# Designing a minibinder against an Ilumatobacter protein

How can a small helical protein grip a site that mixes aromatic rings, charged side chains and exposed backbone? Nonpolar surfaces favor being covered, while polar groups need partners to replace the water they lose. The target here is a mycothiol-dependent maleylpyruvate isomerase metal-binding domain-containing protein from Ilumatobacter, possibly a single domain of it, and the binder is a 65-residue minibinder.

Target sequence: MNPDVSPAEYVAALRDDVDRLAACAESGPLDAPITACPDWDLRALLVHTGGVHRWATQAIRHAAPPTSLDGPKPQPDASGDDLAAWLRDGADALAEAVGATKPDDDTWHPFPAEQQAWVWPRRLAIETMIHRWDAEVATAGESSLDPTLATAGLGEFFEMMLPRVLIREQATVPDVSLHLHCTNDDVPGGAGEWIVWGEGGEYRMEAVHRHGDAALRGTSSDLLLVMMGRADVSTVDLRGDQGAVDAWFALPGL

Starting binder: MVISRFRKLKARLDSNSEFDEDIFDNYFVVVQLLEEAKESGDYSPEDMEEFMALYERLIDDILFK

Folding the sequences together gives this model.
Amino acid sequence: MNPDVSPAEYVAALRDDVDRLAACAESGPLDAPITACPDWDLRALLVHTGGVHRWATQAIRHAAPPTSLDGPKPQPDASGDDLAAWLRDGADALAEAVGATKPDDDTWHPFPAEQQAWVWPRRLAIETMIHRWDAEVATAGESSLDPTLATAGLGEFFEMMLPRVLIREQATVPDVSLHLHCTNDDVPGGAGEWIVWGEGGEYRMEAVHRHGDAALRGTSSDLLLVMMGRADVSTVDLRGDQGAVDAWFALPGL
Amino acid sequence: MVISRFRKLKARLDSNSEFDEDIFDNYFVVVQLLEEAKESGDYSPEDMEEFMALYERLIDDILFK
């Protein structure tokens, strides 16, 4: 049985990752390059991540596209300690804003999903976790993703993130199937498997165990890093038709 | 005049890295321009389609990086 991750659990994970981001800010160096976002250094990643929290806080509070951030941006020369405090303050306000909602409250968000409040804590926790991984790789050379959140992140990616990009870019989805299989010994919260395919050029997805033309097998952490462009597809176990893998990874969003 | 301002913003973003400018400020400008366009009615369906595409690009840069 795979329990759903609750809004409160997503918020708790986000706060833990903000503490880890704050630790990166305190230790620096703030000019460390971010491999996954080559135009960014650590300072830019931290300012972006705290900006997302403060932007989302206003979206949640007003149930509408934000017209301002919650509070000022940091000064361009803010110290690591100032950035750490700024990040923690923004996360506290975000946690309060999420806590004031019920998951099925009507709200605004920009995703191809029901306009309900539950979408926000999941998106924000996963975004924060990925950027925390980015920051820790940049400052300490290594990091890891929580397996439960990484599994949830894969589900979100295939349900919501990838189809949004494909629709926006008017992409033609290939008439081949790709299966993803999480190999964790204990994958809480779900099947840990997805099949994606093209049908008449349109994206299709099911969260099931089903043989595809190709398969990607790995831990939920490794698979999410691949889907998020942080790791090369060769870091996971490829099975089946390499041409199908190549066709999928040529699409926008991958 | 809303469409002219939108096209100037889009051209600037297309020619510059989004990380050289404040992504959130650009988002707020696009939201304001979208509201003004809807109030004025001074746009073609093709202009609105281009407008919405830019809006969605900015959303992706905020939330899907």

All structures and binding changes come from a computational model that judges predicted interfaces, with nothing measured. Each variant makes an edit to the working design, the best so far, and is compared with it.

## Variant 1

Problem: What does K65Q do by removing the side-chain charge from the binder's last residue?

Solution: Computed binding holds steady. Glutamine loses lysine's contact with target C37, but still rests against target W40 and keeps the backbone hydrogen bond to target R230. The charge appears dispensable, and the edit is not kept.

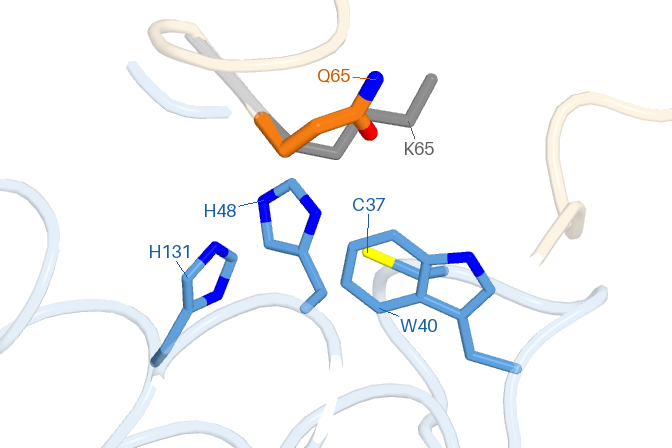
K65Q with target C37, W40, H48 and H131, showing the old side chain in gray, the new one in orange and target residues in blue. Throughout, dashed lines are the polar contacts of just the one model drawn; the text goes by what most predictions agree on, which may be fewer bonds.

## Variant 2

Problem: How does D25W, an acid replaced by a large aromatic in binder helix 2, affect binding?

Solution: Predicted affinity is essentially unchanged, so D25 stays. Aspartate forms a salt bridge with target K73, whereas tryptophan finds no lasting partner. Binder D22 also pairs with that lysine, which may cushion the loss.

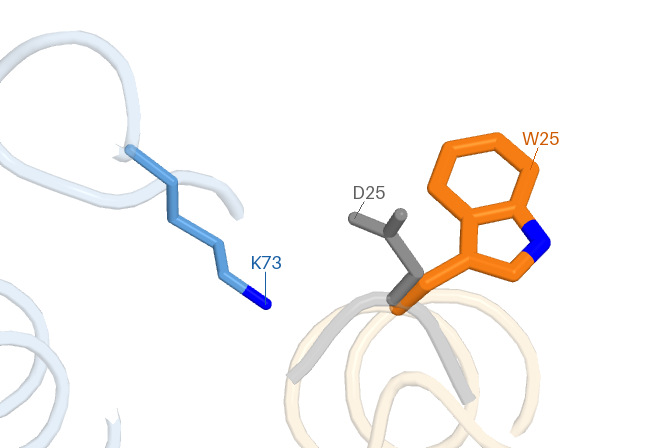
D25W with target K73.

## Variant 3

Problem: What follows from F64W, which enlarges a ring in the binder's tail?

Solution: The variant is an equivalent predicted binder and is set aside. Phenylalanine touches target F111, R123, M161 and R164. Tryptophan keeps R123 and M161 but trades the others for F157, apparently an even exchange.

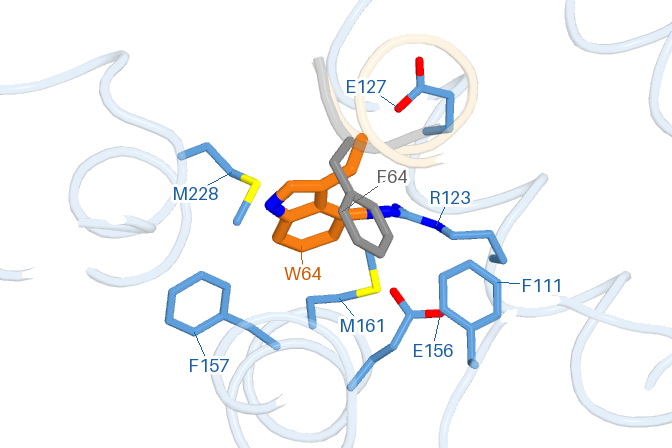
F64W with target F111, R123, F157, M161 and neighbors.

## Variant 4

Problem: Does E49Y, in binder helix 3, change predicted binding?

Solution: Computed binding stays level, and E49 remains. Glutamate has no persistent target contact, while tyrosine lies against target Q170 and hydrogen bonds to it. A bond at the rim may be worth little more than the bonds to water it replaces.

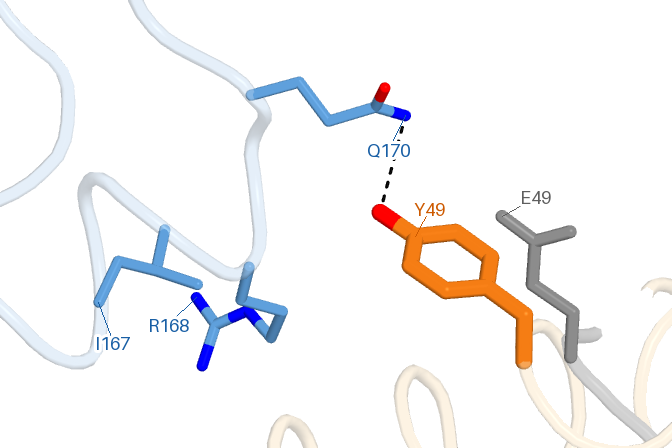
E49Y with target I167, R168 and Q170.

## Variant 5

Problem: What happens when L63N makes a nonpolar residue in binder helix 3 polar?

Solution: Predicted affinity holds, and the edit is not adopted. Leucine nestles among target W55, P110, F111 and W120, with a backbone hydrogen bond to R123. Asparagine retains only W55 and F111. The contacts do not explain why this costs so little.

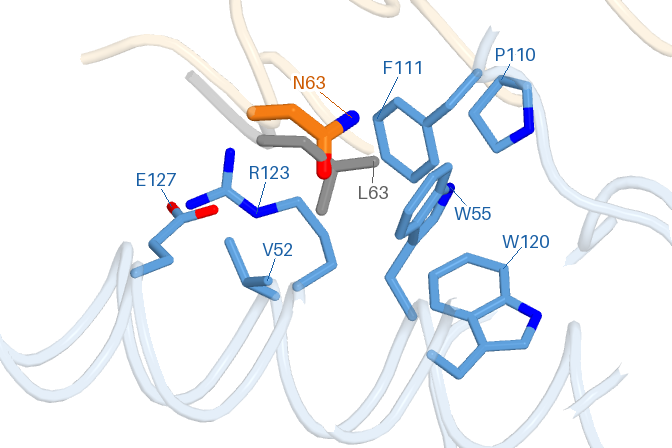
L63N with target W55, P110, F111, W120, R123 and neighbors.

## Variant 6

Problem: How does K65R, which keeps the last residue positive, compare?

Solution: It is neither a better nor a poorer predicted binder, so lysine stays. Arginine gives up target C37 and gains a salt bridge to target D39, preserving the W40 contact and the backbone bond to R230. As with glutamine, side-chain charge seems to matter little here.

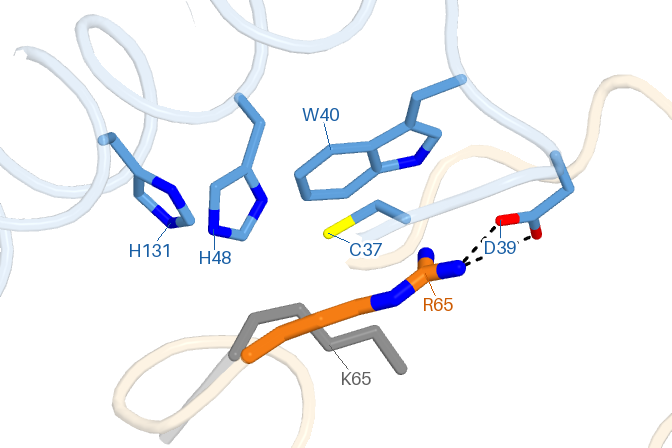
K65R with target C37, D39, W40, H48 and H131.

## Variant 7

Problem: What is the effect of F64Y, which adds a hydroxyl to the ring in the binder's tail?

Solution: Computed binding is much the same, and F64 is retained. Tyrosine still meets target F111, M161 and R164, exchanging R123 for V165. Together with tryptophan, this suggests that the patch accepts aromatic rings of different shapes.

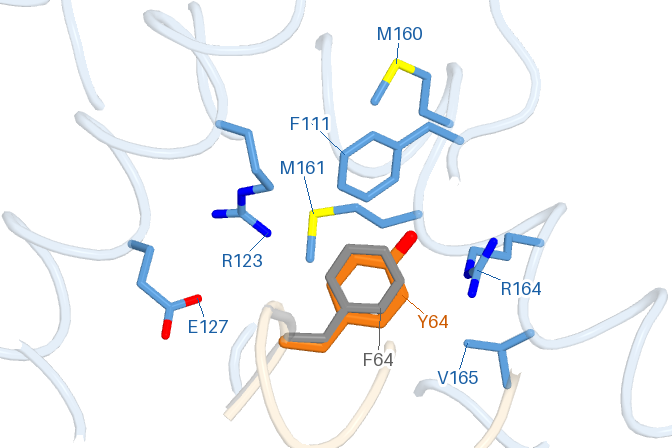
F64Y with target F111, R123, M161, R164, V165 and neighbors.

## Variant 8

Problem: How does the design respond to F28N, a small amide in place of a ring in binder helix 2?

Solution: Predicted affinity shows no clear change, and the edit is left out. Phenylalanine spreads across target W55 and the loop from P66 to L69. Asparagine touches only L69, but hydrogen bonds to its backbone, and binder Y27 gains a bond to the backbone of target P66. These bonds may offset the lost packing.

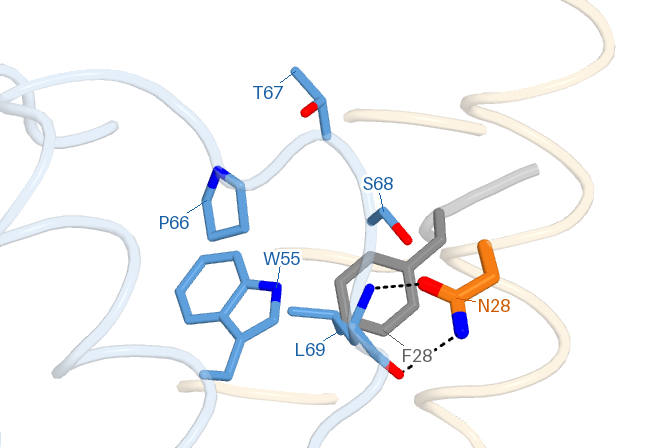
F28N with target W55, P66, T67, S68 and L69.

## Variant 9

Problem: What does Y55H, a smaller and more polar ring in binder helix 3, do?

Solution: The edit is predicted to strengthen binding and enters the working design. Both tyrosine and histidine only graze target P65 and W108, while binder V31 gains contact with P65. The smaller ring may let the helices settle differently, but the contacts give no firm explanation.

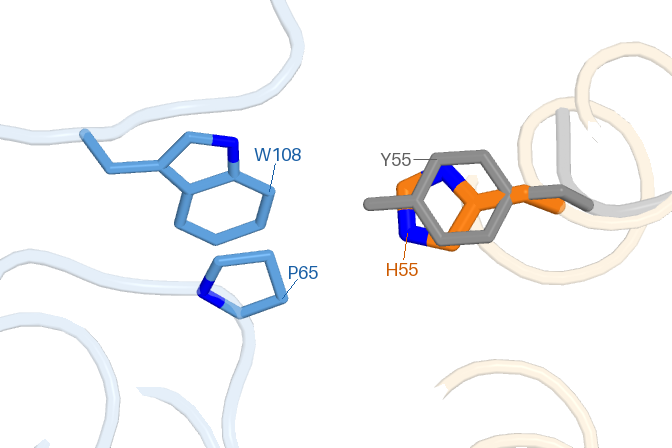
Y55H with target P65 and W108.

## Variant 10

Problem: With binder H55 in place, what comes of F28E, which puts an acid in helix 2?

Solution: Computed binding goes up, and E28 joins H55 in the working design. Glutamate gives up most of phenylalanine's packing but touches target S68, hydrogen bonds to the L69 backbone and forms a salt bridge with K73. Asparagine also bonds to that backbone without a predicted gain, so the charge pair plausibly makes the difference, although that variant lacks H55.

Other contacts shift too. Binder S17 gains a hydrogen bond to target D39, and binder F19 reaches target C37. Binder D22 loses its bridge to target K73, and binder V31 leaves target P65.

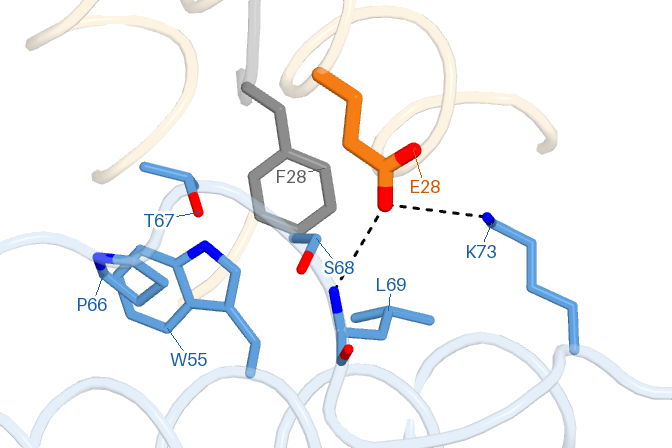
F28E with target W55, the P66 to L69 loop and K73.

## Variant 11

Problem: How does K65N, a short neutral side chain at the binder's end, fare?

Solution: Predicted affinity stays where it is, and so does K65. Lysine now lies against target W40 and H48. Asparagine loses both, but its backbone bonds to target H131 as well as R230. The R230 bond survives every edit here, suggesting that the backbone matters more than the side chain.

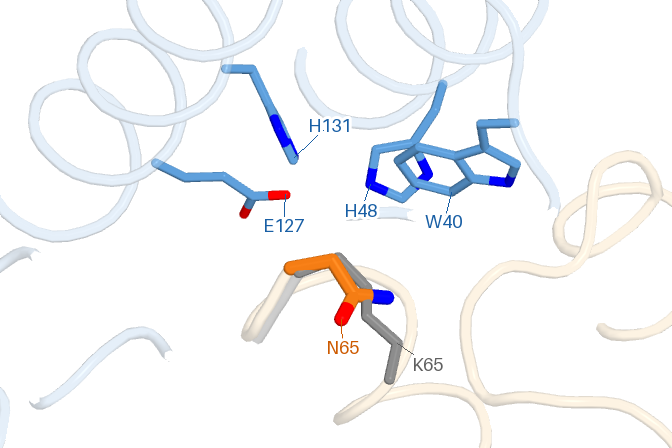
K65N with target W40, H48, E127 and H131.

## Variant 12

Problem: What results when D61R reverses a charge in binder helix 3?

Solution: The variant is a poorer predicted binder and is dropped. Either side chain merely brushes target H48. However, binder R57 now sits near the similarly charged target R168, and binder F19 loses target C37 and P38. Repulsion and a displaced loop may outweigh new contacts from binder D20 to target W40 and binder K65 to target C37.

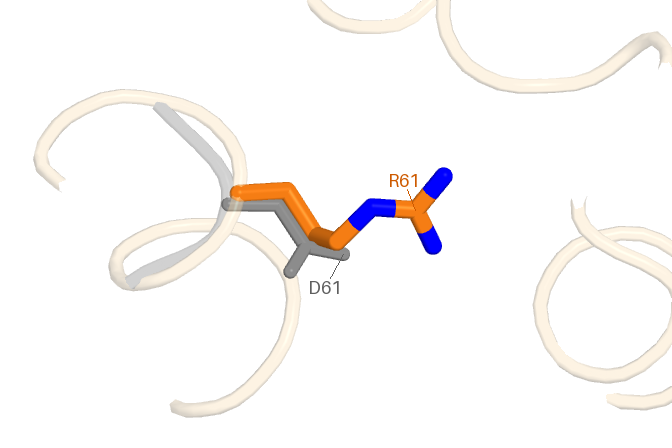
D61R, with no target residue close enough to be drawn.

## Variant 13

Problem: Does E39A, which trims a side chain in binder helix 2, alter the outcome?

Solution: Computed binding is unmoved, and the edit is not carried forward. Neither glutamate nor alanine makes a sustained target contact, so there is probably little at stake for the interface.

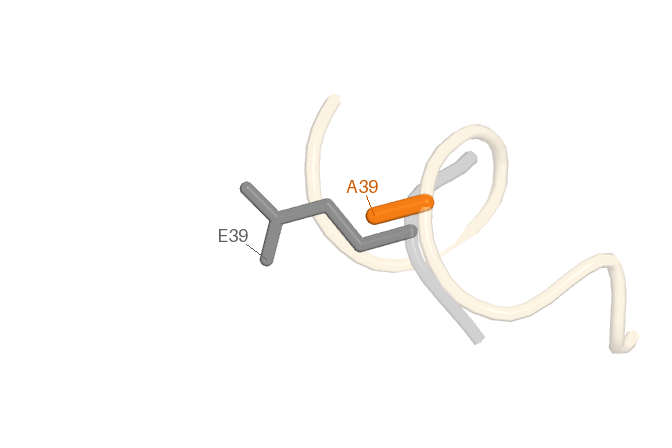
E39A, with no target residue close enough to be drawn.

## Variant 14

Problem: What does F19I do by exchanging a ring for a branched side chain in the loop before binder helix 2?

Solution: Predicted affinity falls, so F19 stays. Phenylalanine lies against target C37, P38 and W40 and makes a backbone hydrogen bond with W40. Isoleucine holds none of these, and binder S17 lets go of target D39. Although binder D22 regains its bridge to target K73, the flat ring seems needed to seat this loop.

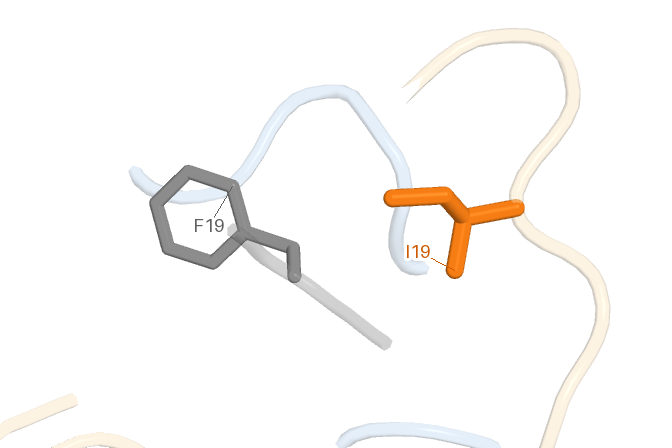
F19I, with the old binder laid onto the new pose and no target residue close enough to be drawn.

## Variant 15

Problem: How does F24M, a flexible nonpolar chain in place of a ring in binder helix 2, perform?

Solution: The edit is predicted to weaken binding and is discarded. Methionine keeps phenylalanine's contacts with target G51, V52, W55 and L69 but misses H48. Binder I62 also loses its backbone hydrogen bond to H48, and binder E28 slips off target S68. A rigid ring probably fills this hollow better and steadies its neighbors.

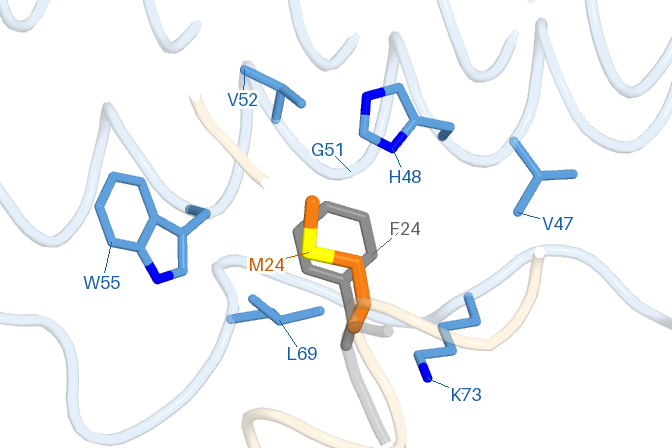
F24M with target H48, G51, V52, W55, L69 and neighbors.

## What this target wants

The best design carries Y55H and F28E. It is a better predicted binder than the start, and its modelled interface is a confident one.

Final binder: MVISRFRKLKARLDSNSEFDEDIFDNYEVVVQLLEEAKESGDYSPEDMEEFMALHERLIDDILFK

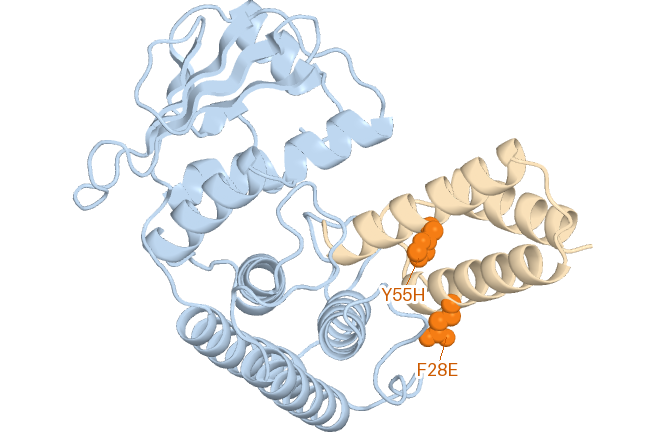
The whole final complex, with the target in pale blue, the binder in pale orange and side chains that differ from the start as orange spheres.

The predictions favor phenylalanine at binder position 19, against target C37, P38 and W40, and at position 24, between target H48 and W55. They favor glutamate at binder position 28, where it can reach both target K73 and the L69 backbone, and histidine over tyrosine at binder position 55, for unclear reasons.

Binder Y27, I59, I62 and L63 cover target W55, while binder D60 pairs with target R164 and R168. Of these, only L63 is varied, and it tolerates asparagine. Binder position 64 accepts each aromatic tried, and position 65 appears to contribute mainly through its backbone.

The models argue against trading the rings at binder positions 19 and 24 for isoleucine and methionine, respectively, and against arginine at position 61. They also give no reason to chase isolated contacts at the rim, which leave computed binding unchanged at binder positions 49 and 65.